Fitting a nanobody to a Niabella porin

A phenylalanine stands at the end of a beta strand, just where the chain turns into a loop. Its ring is the landmark of a site on our target, a porin family protein from Niabella, where greasy side chains mingle with serines, glycines and acidic residues. The binder is a nanobody with three binding loops, CDR1 to CDR3. All complexes here are computer models, so every binding outcome is a prediction and none is a measurement.

Target sequence: MYIKKLTLAIAAVMSTVMMNAQSGLGIQAGVNFANVAGKDVSGAKLKTGFQVGVNYDLKMSEEFSLQPGLNYLQNGLKATGTFGDNTSSELKLNLPFLQLPILFKYHPEVSDGNKVILAAGPYASYGIGKIKASSGNMSETEDWGNINDGGFKRFDAGVKLIIGYELRNGLSLNLNGDLGLTRAVEDVKAHYSAFGITLGYRFK

Starting nanobody: EVKLVESGGGLVQPGGSLRLSCAASGSKNINVSMGWYRQTPGKQRDLVADIFFDGNTNYGDSVKGRFTISRDNTKNTVYLQMNSLKPEDTAVYYCYGYILFLGDYWGQGTQVTVSS

Modelled complex:
Amino acid sequence: MYIKKLTLAIAAVMSTVMMNAQSGLGIQAGVNFANVAGKDVSGAKLKTGFQVGVNYDLKMSEEFSLQPGLNYLQNGLKATGTFGDNTSSELKLNLPFLQLPILFKYHPEVSDGNKVILAAGPYASYGIGKIKASSGNMSETEDWGNINDGGFKRFDAGVKLIIGYELRNGLSLNLNGDLGLTRAVEDVKAHYSAFGITLGYRFK
Amino acid sequence: EVKLVESGGGLVQPGGSLRLSCAASGSKNINVSMGWYRQTPGKQRDLVADIFFDGNTNYGDSVKGRFTISRDNTKNTVYLQMNSLKPEDTAVYYCYGYILFLGDYWGQGTQVTVSS
């Protein structure tokens, strides 16, 4: 009799601890608009993909947090335009990355528990799987490039910016801008770039 | 270093055929389009044919119906099948490639001569 009551009490305490331990956890998902930008790049246009990830707010004060995260995102680009006389042709490149951002987050309350989100910080990314090149009904996979041989570099490091709005229930809408500071292709002054729109949820 | 290497030129009689080949090497960057231009002395290079990554093609007016361009993306190679050759087709034929981020590249040229 008492053992059953003790078991229920332990489960309730453990559930409460697990709920509190998740109070900083957030998830997000959305669209990603990626390009490769730079001085030596011509004909590259935005490619639409998706992004999904998790993050954790490490509170530093009422309005400031440090936010590490882990994201899957699709970088890439489209090549279109005057490649020959066929103006309807386009080449799409999908470059899947796993990204580790560490953001400094400013999140002041503006109304009834709702918050404005301003975040910025470094990220490091690593290309996973293979690059997919597609045009029309044709598709090929390509390996990531090496430091000496051209092709797309698997490693990317840069800065990430977020602006957003978080409701008191933890739901948010966010815009991000990602700017790579390392070269996307060896021997080309070009960098990975992206911006995106995500819906987020912060567990409370 | 990117290189475009042509082969298949030569001398042929009117009404004959030749097949040109051009292989691209020296970069892992994607060949977005490849093609052929030709030049006679004292004139600018004229488009003969080009082909986009997906196989879409464009031909110069003087060669439509006689020439066929194709590409093998796995070998980074473009081919030009030239049929029903005329003396007017005599020129230096240059392989052309547009390589993603690197821009336009040209081969050294191969002479095609159509004569009796």

Residues are numbered sequentially along each chain, without an antibody numbering scheme. The landmark is target Phe83. Each candidate mutates the running best, initially the starting nanobody, and is compared with it.

What does F53L do in CDR2? Prediction: it destabilizes the complex. The nanobody's Phe53 rests against target Leu91, Ala133 and Glu140, but with leucine the model finds no reliable placement for the binder. Leucine is still hydrophobic, so the ring's size or flatness may matter.

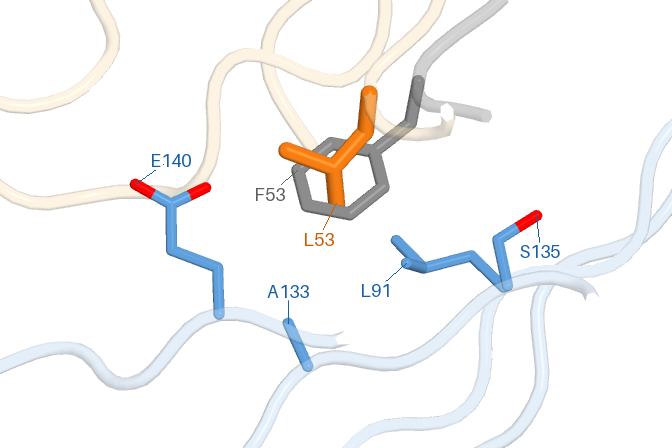
F53L near target Leu91, Ala133 and Glu140, with the old side chain gray, the new one orange and target residues blue. Only one of the repeated predictions is pictured each time, with dashes for its possible hydrogen bonds; the text counts only contacts that most of the models share.

How about F53K at the same position? Prediction: binding is weaker. Lysine could in principle pair with target Glu140, yet no dependable binding arrangement emerges. A thin, charged chain is probably a poor cover for target Leu91 and Ala133, so Phe53 stays.

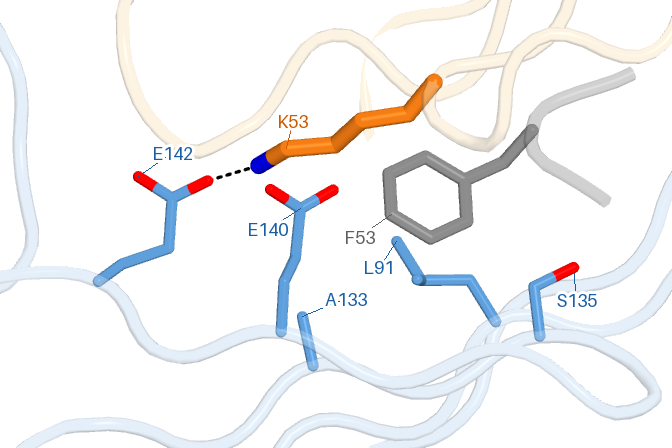
F53K with target Leu91, Ala133, Glu140 and Glu142.

What happens with V32A in CDR1? Prediction: binding is essentially unchanged. Valine and alanine both only graze target Leu91, so there seems little to lose by trimming this side chain. Nearby contacts reshuffle without net benefit, and valine is retained.

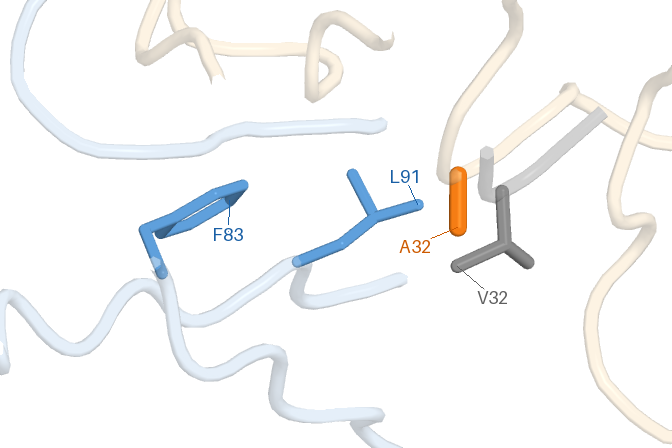
V32A beside target Phe83 and Leu91.

How does the CDR1 pair K28I+M34I fare? Prediction: it impairs binding. The nanobody's Lys28 lies against target Asp149 and Gly150, while its Met34 has no lasting contact. The double mutant cannot be placed with confidence. Losing a positive charge near an aspartate could hurt, as could disturbing the nanobody's interior, and this candidate cannot separate the two.

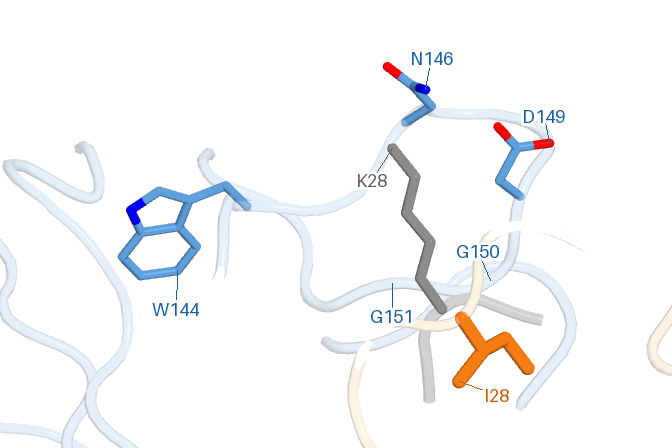
K28I by target Asn146, Asp149 and Gly150.

What follows from L102F in CDR3? Prediction: the complex is about as stable as before. Leucine just brushes target Val188, whereas the ring settles against Gly150, Val185 and Val188. More contact does not translate into a predicted gain, so Leu102 remains.

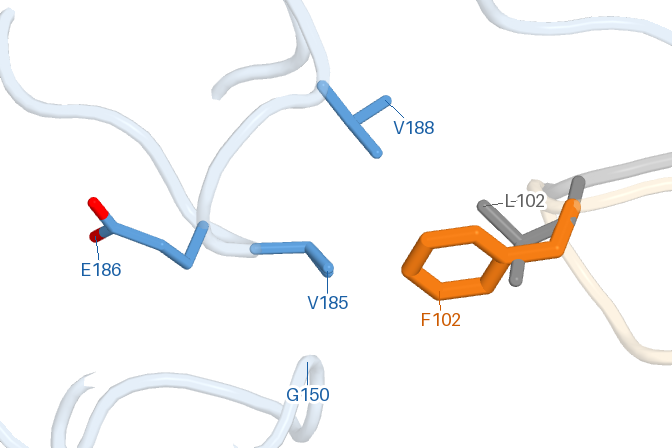
L102F with target Gly150, Val185 and Val188.

What about N56L+F101D, spanning CDR2 and CDR3? Prediction: together they destabilize the complex. The nanobody's Asn56 hydrogen-bonds to target Ser89, and its Phe101 occupies a hydrophobic patch of target Val36, Val41, Leu77, Phe152, Val185 and Val188. With both replaced, the binder's position becomes uncertain. Blaming the new charge is tempting, but a double mutation cannot establish that.

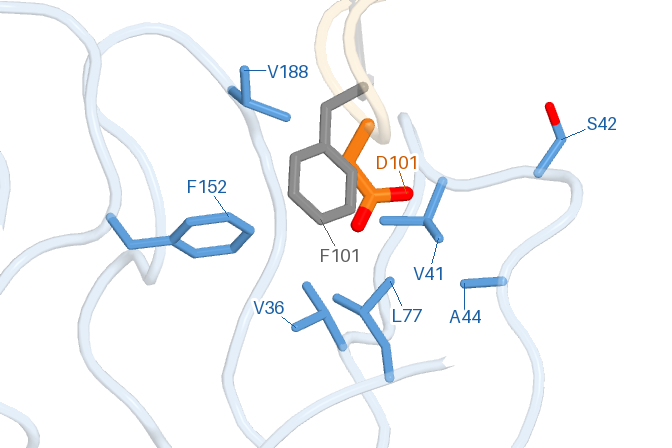
F101D among target Val36, Val41, Leu77, Phe152 and Val188.

Where does N56F lead? Prediction: binding stays much the same. The hydrogen bond to target Ser89 gives way to a glancing touch from the ring. That bond appears dispensable, but phenylalanine offers no advantage and is not kept.

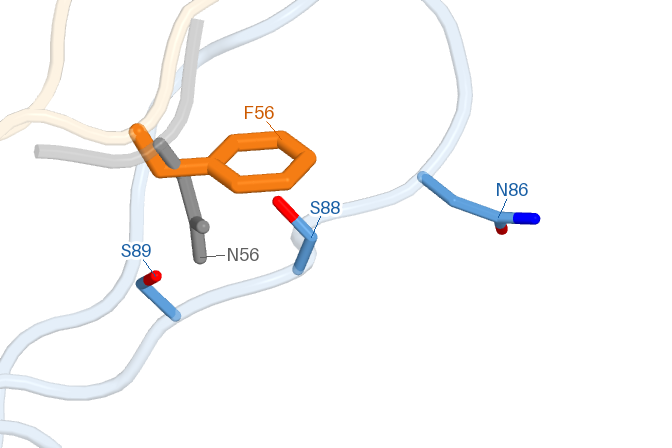
N56F next to target Asn86, Ser88 and Ser89.

How does F52S+L100I, in CDR2 and CDR3, compare? Prediction: weaker binding. The nanobody's Phe52 spans target Phe83, Ser89, Glu90 and Leu91, and its Leu100 meets target Phe152. The mutant yields no convincing complex. Serine would leave much of the ring's space empty, though isoleucine's different branching could also contribute.

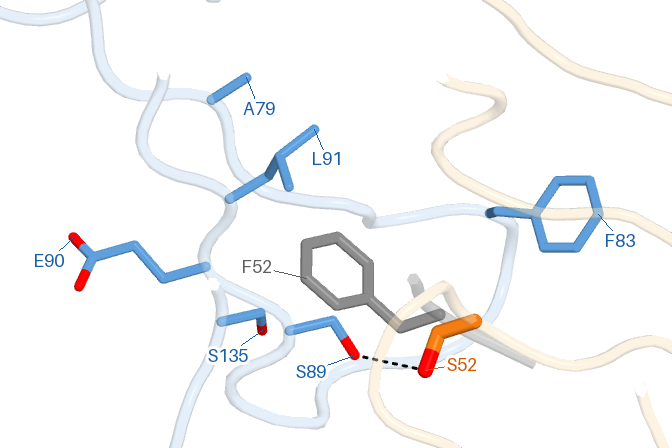
F52S with target Phe83, Ser89, Glu90 and Leu91.

What is the effect of S27T in CDR1? Prediction: no appreciable change in binding. Neither serine nor threonine holds a steady contact with the target here. The nanobody's Asn29 loses its hydrogen bond to the backbone of target Gly151 at no evident cost. Serine stays.

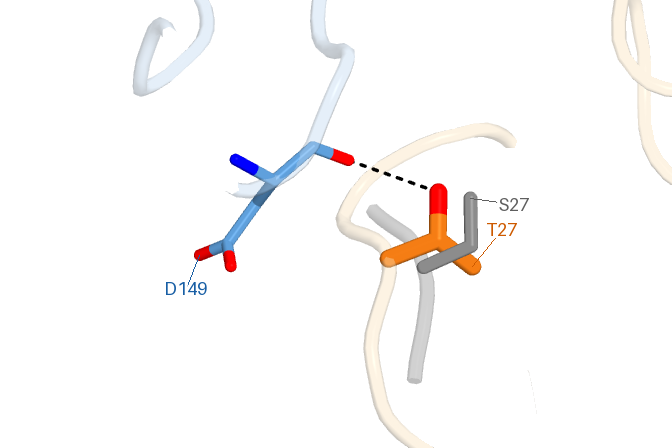
S27T near target Asp149.

What does F52D do in CDR2? Prediction: this mutation impairs binding. The ring that lay against target Phe83 and Leu91 becomes a short acid, and the model no longer settles on a bound position. Aspartate probably cannot replace that hydrophobic contact, and target Glu90 may repel it. With no second mutation involved, this is more direct evidence for keeping Phe52.

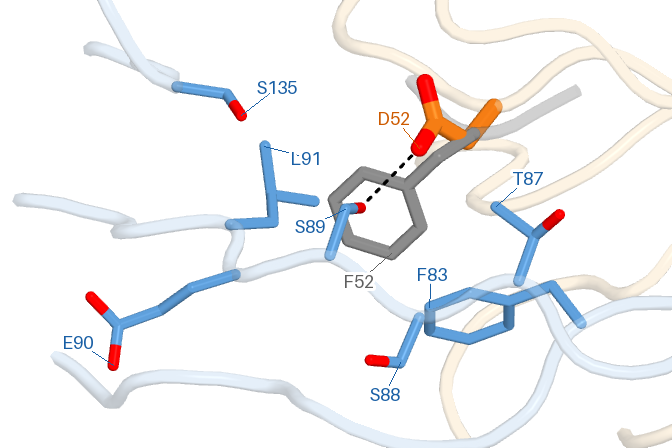
F52D beside target Phe83, Ser89, Glu90 and Leu91.

How does S33V in CDR1 turn out? Prediction: stability is roughly level with the running best. Valine makes fuller contact with target Phe83 than serine does, while the nanobody's Tyr98 loses its hydrogen bond to the backbone of target Ser42. Gains and losses may cancel, and valine is not adopted.

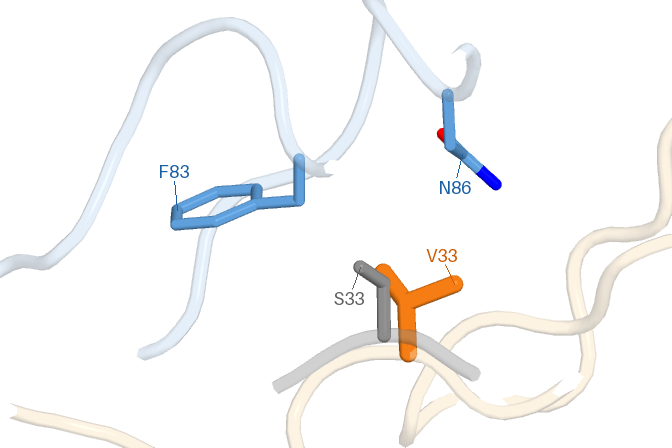
S33V with target Phe83 and Asn86.

What happens with F101D alone? Prediction: binding is about the same. Aspartate still touches target Val36 and Phe152 but gives up the rest of the patch, while the nanobody's Val32 gains contact with target Ala79 and Leu91. These shifts do not fully explain why a charge is tolerated here. The earlier N56L+F101D setback therefore points to N56L or to the combination. Phe101 remains for now.

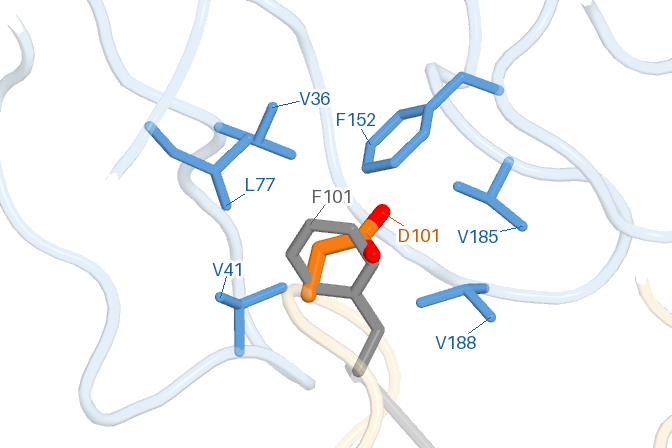
F101D with target Val36, Leu77, Phe152 and Val185.

And K28G+N56Y, across CDR1 and CDR2? Prediction: the pair destabilizes the complex. It removes the lysine beside target Asp149 and the asparagine bonded to target Ser89, leaving no trustworthy model of the bound state. Since a ring was tolerated in N56F, suspicion leans toward K28G, which drops a charge and may loosen the loop. Neither mutation is tested alone, however.

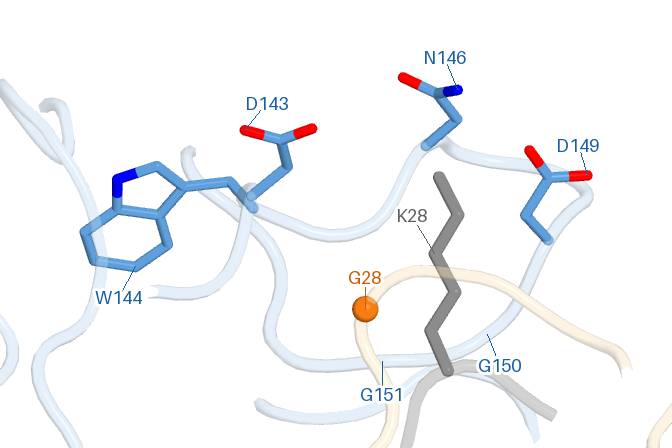
K28G near target Asn146, Asp149 and Gly150.

What does F101L bring to CDR3? Prediction: it improves binding. Leucine keeps the ring's contacts with target Val36, Leu77, Phe152 and Val185, and its backbone now hydrogen-bonds to the backbone of target Ser42. Elsewhere, the nanobody's Tyr98 bonds to Ser42 itself and its Ser27 to target Asp187. A smaller hydrophobic side chain may let the loop seat better while still covering the patch. This candidate becomes the running best.

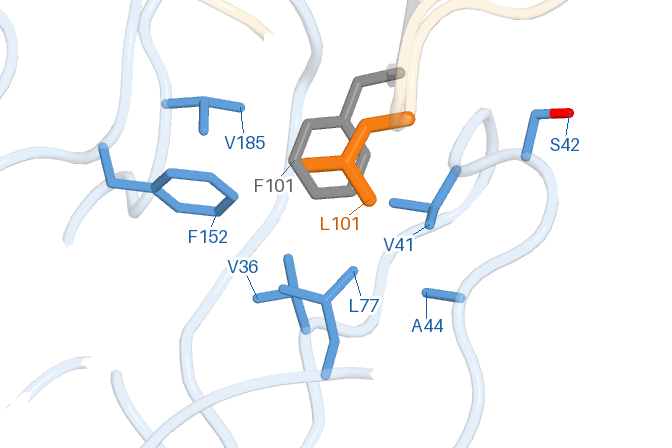
F101L with target Val36, Ser42, Leu77, Phe152 and Val185.

How does D54L in CDR2 affect things? Prediction: binding is stronger. Aspartate hydrogen-bonds to target Ser89 and Ser135 in the running best. Leucine gives up those bonds and nestles against target Leu91, Ser134, Ser135, Met138 and Ser139. The leucine and methionine on this surface probably favor a nonpolar partner over a partly buried charge. Farther off, the nanobody's Lys28 gains a salt bridge to target Glu186. D54L is carried forward alongside F101L.

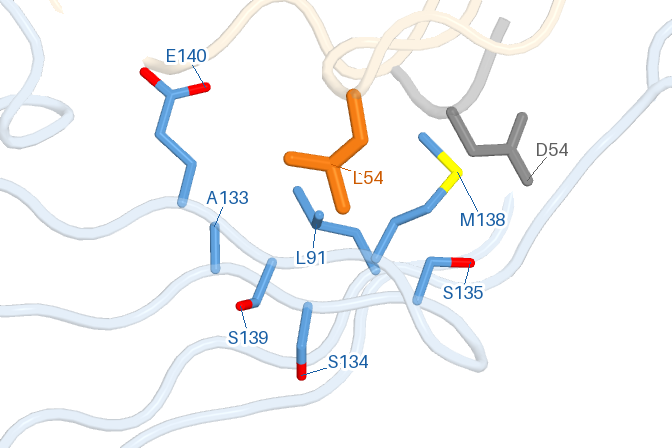
D54L against target Leu91, Ser134, Ser135, Met138 and Ser139.

What about L101I in CDR3? Prediction: binding is far weaker. In the running best, Leu101 touches target Leu77, Val185 and Val188 and keeps its backbone bond to Ser42. With isoleucine, the model cannot locate the binder reliably. Isoleucine branches right beside the backbone, unlike leucine, phenylalanine or aspartate, and may obstruct the shape this loop needs. Leucine is retained.

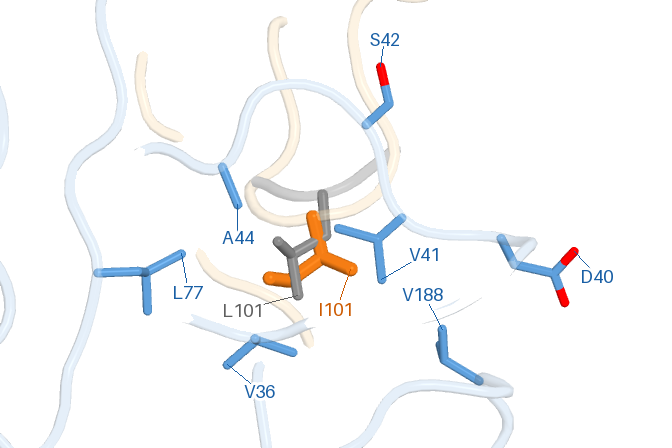
L101I with target Ser42, Leu77 and Val188.

How does S33N+F53Y, in CDR1 and CDR2, fare? Prediction: the pair stabilizes the complex. The nanobody's Ser33 lay against target Phe83, whereas asparagine meets target Gly81 and hydrogen-bonds to the backbone of Thr82. Tyrosine preserves the aromatic contact with target Leu91 and Ala133. The nanobody's Asn58 also reaches target Asp85, while its Leu100 leaves target Phe152. The new backbone bond is a plausible contributor, but neither mutation can be credited alone. Both are kept.

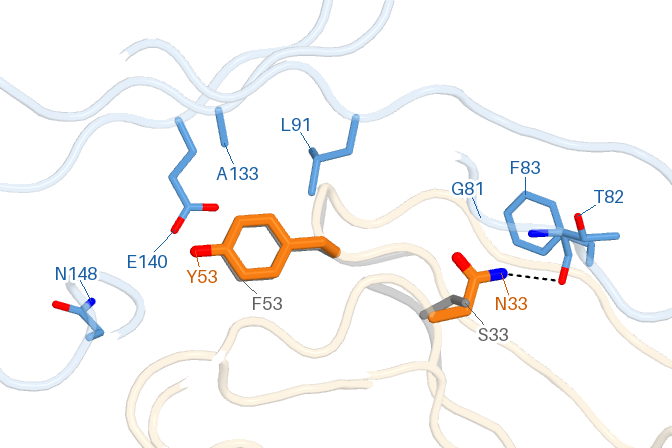
S33N+F53Y with target Gly81, Thr82, Phe83, Leu91 and Ala133.

That last candidate is the overall best, carrying S33N+F53Y+D54L+F101L. Its predicted binding is much stronger than that of the starting nanobody, although confidence in the modeled interface is only moderate.

Final nanobody: EVKLVESGGGLVQPGGSLRLSCAASGSKNINVNMGWYRQTPGKQRDLVADIFYLGNTNYGDSVKGRFTISRDNTKNTVYLQMNSLKPEDTAVYYCYGYILLLGDYWGQGTQVTVSS

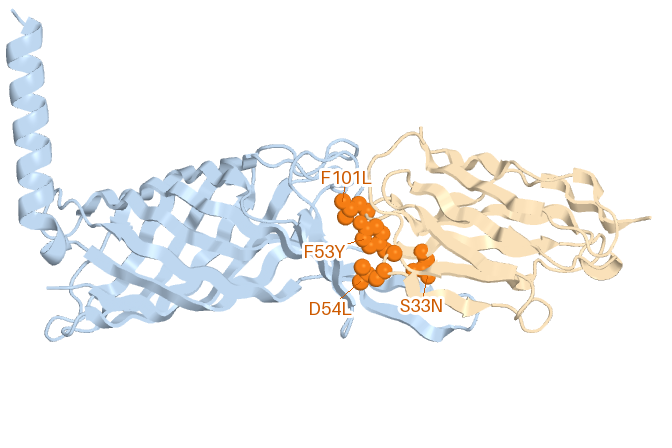
The final complex, with the target pale blue, the nanobody pale orange and side chains that differ from the start as orange spheres.

So what does this target want? The predictions favor hydrophobic cover for the strands around target Phe83, Leu91, Ala133 and Met138. CDR2 supplies it with phenylalanine at 52, an aromatic ring at 53 and leucine at 54. They disfavor aspartate at 52, and leucine or lysine at 53. Tyr53 does well in company with Asn33, whose polar side chain reaches the backbone of target Thr82.

In CDR3, the predictions favor leucine at 101, touching target Val185 and Val188 with its backbone bonded to target Ser42. Shape seems to count for more than greasiness there, and isoleucine is the substitution to avoid. Lysine is the cautious choice at nanobody position 28, where it ends up in salt bridges with target Asp149 and Glu186, though it was only ever replaced in double mutants. Simply adding hydrophobic bulk at nanobody positions 33, 56 or 102 brings no predicted gain.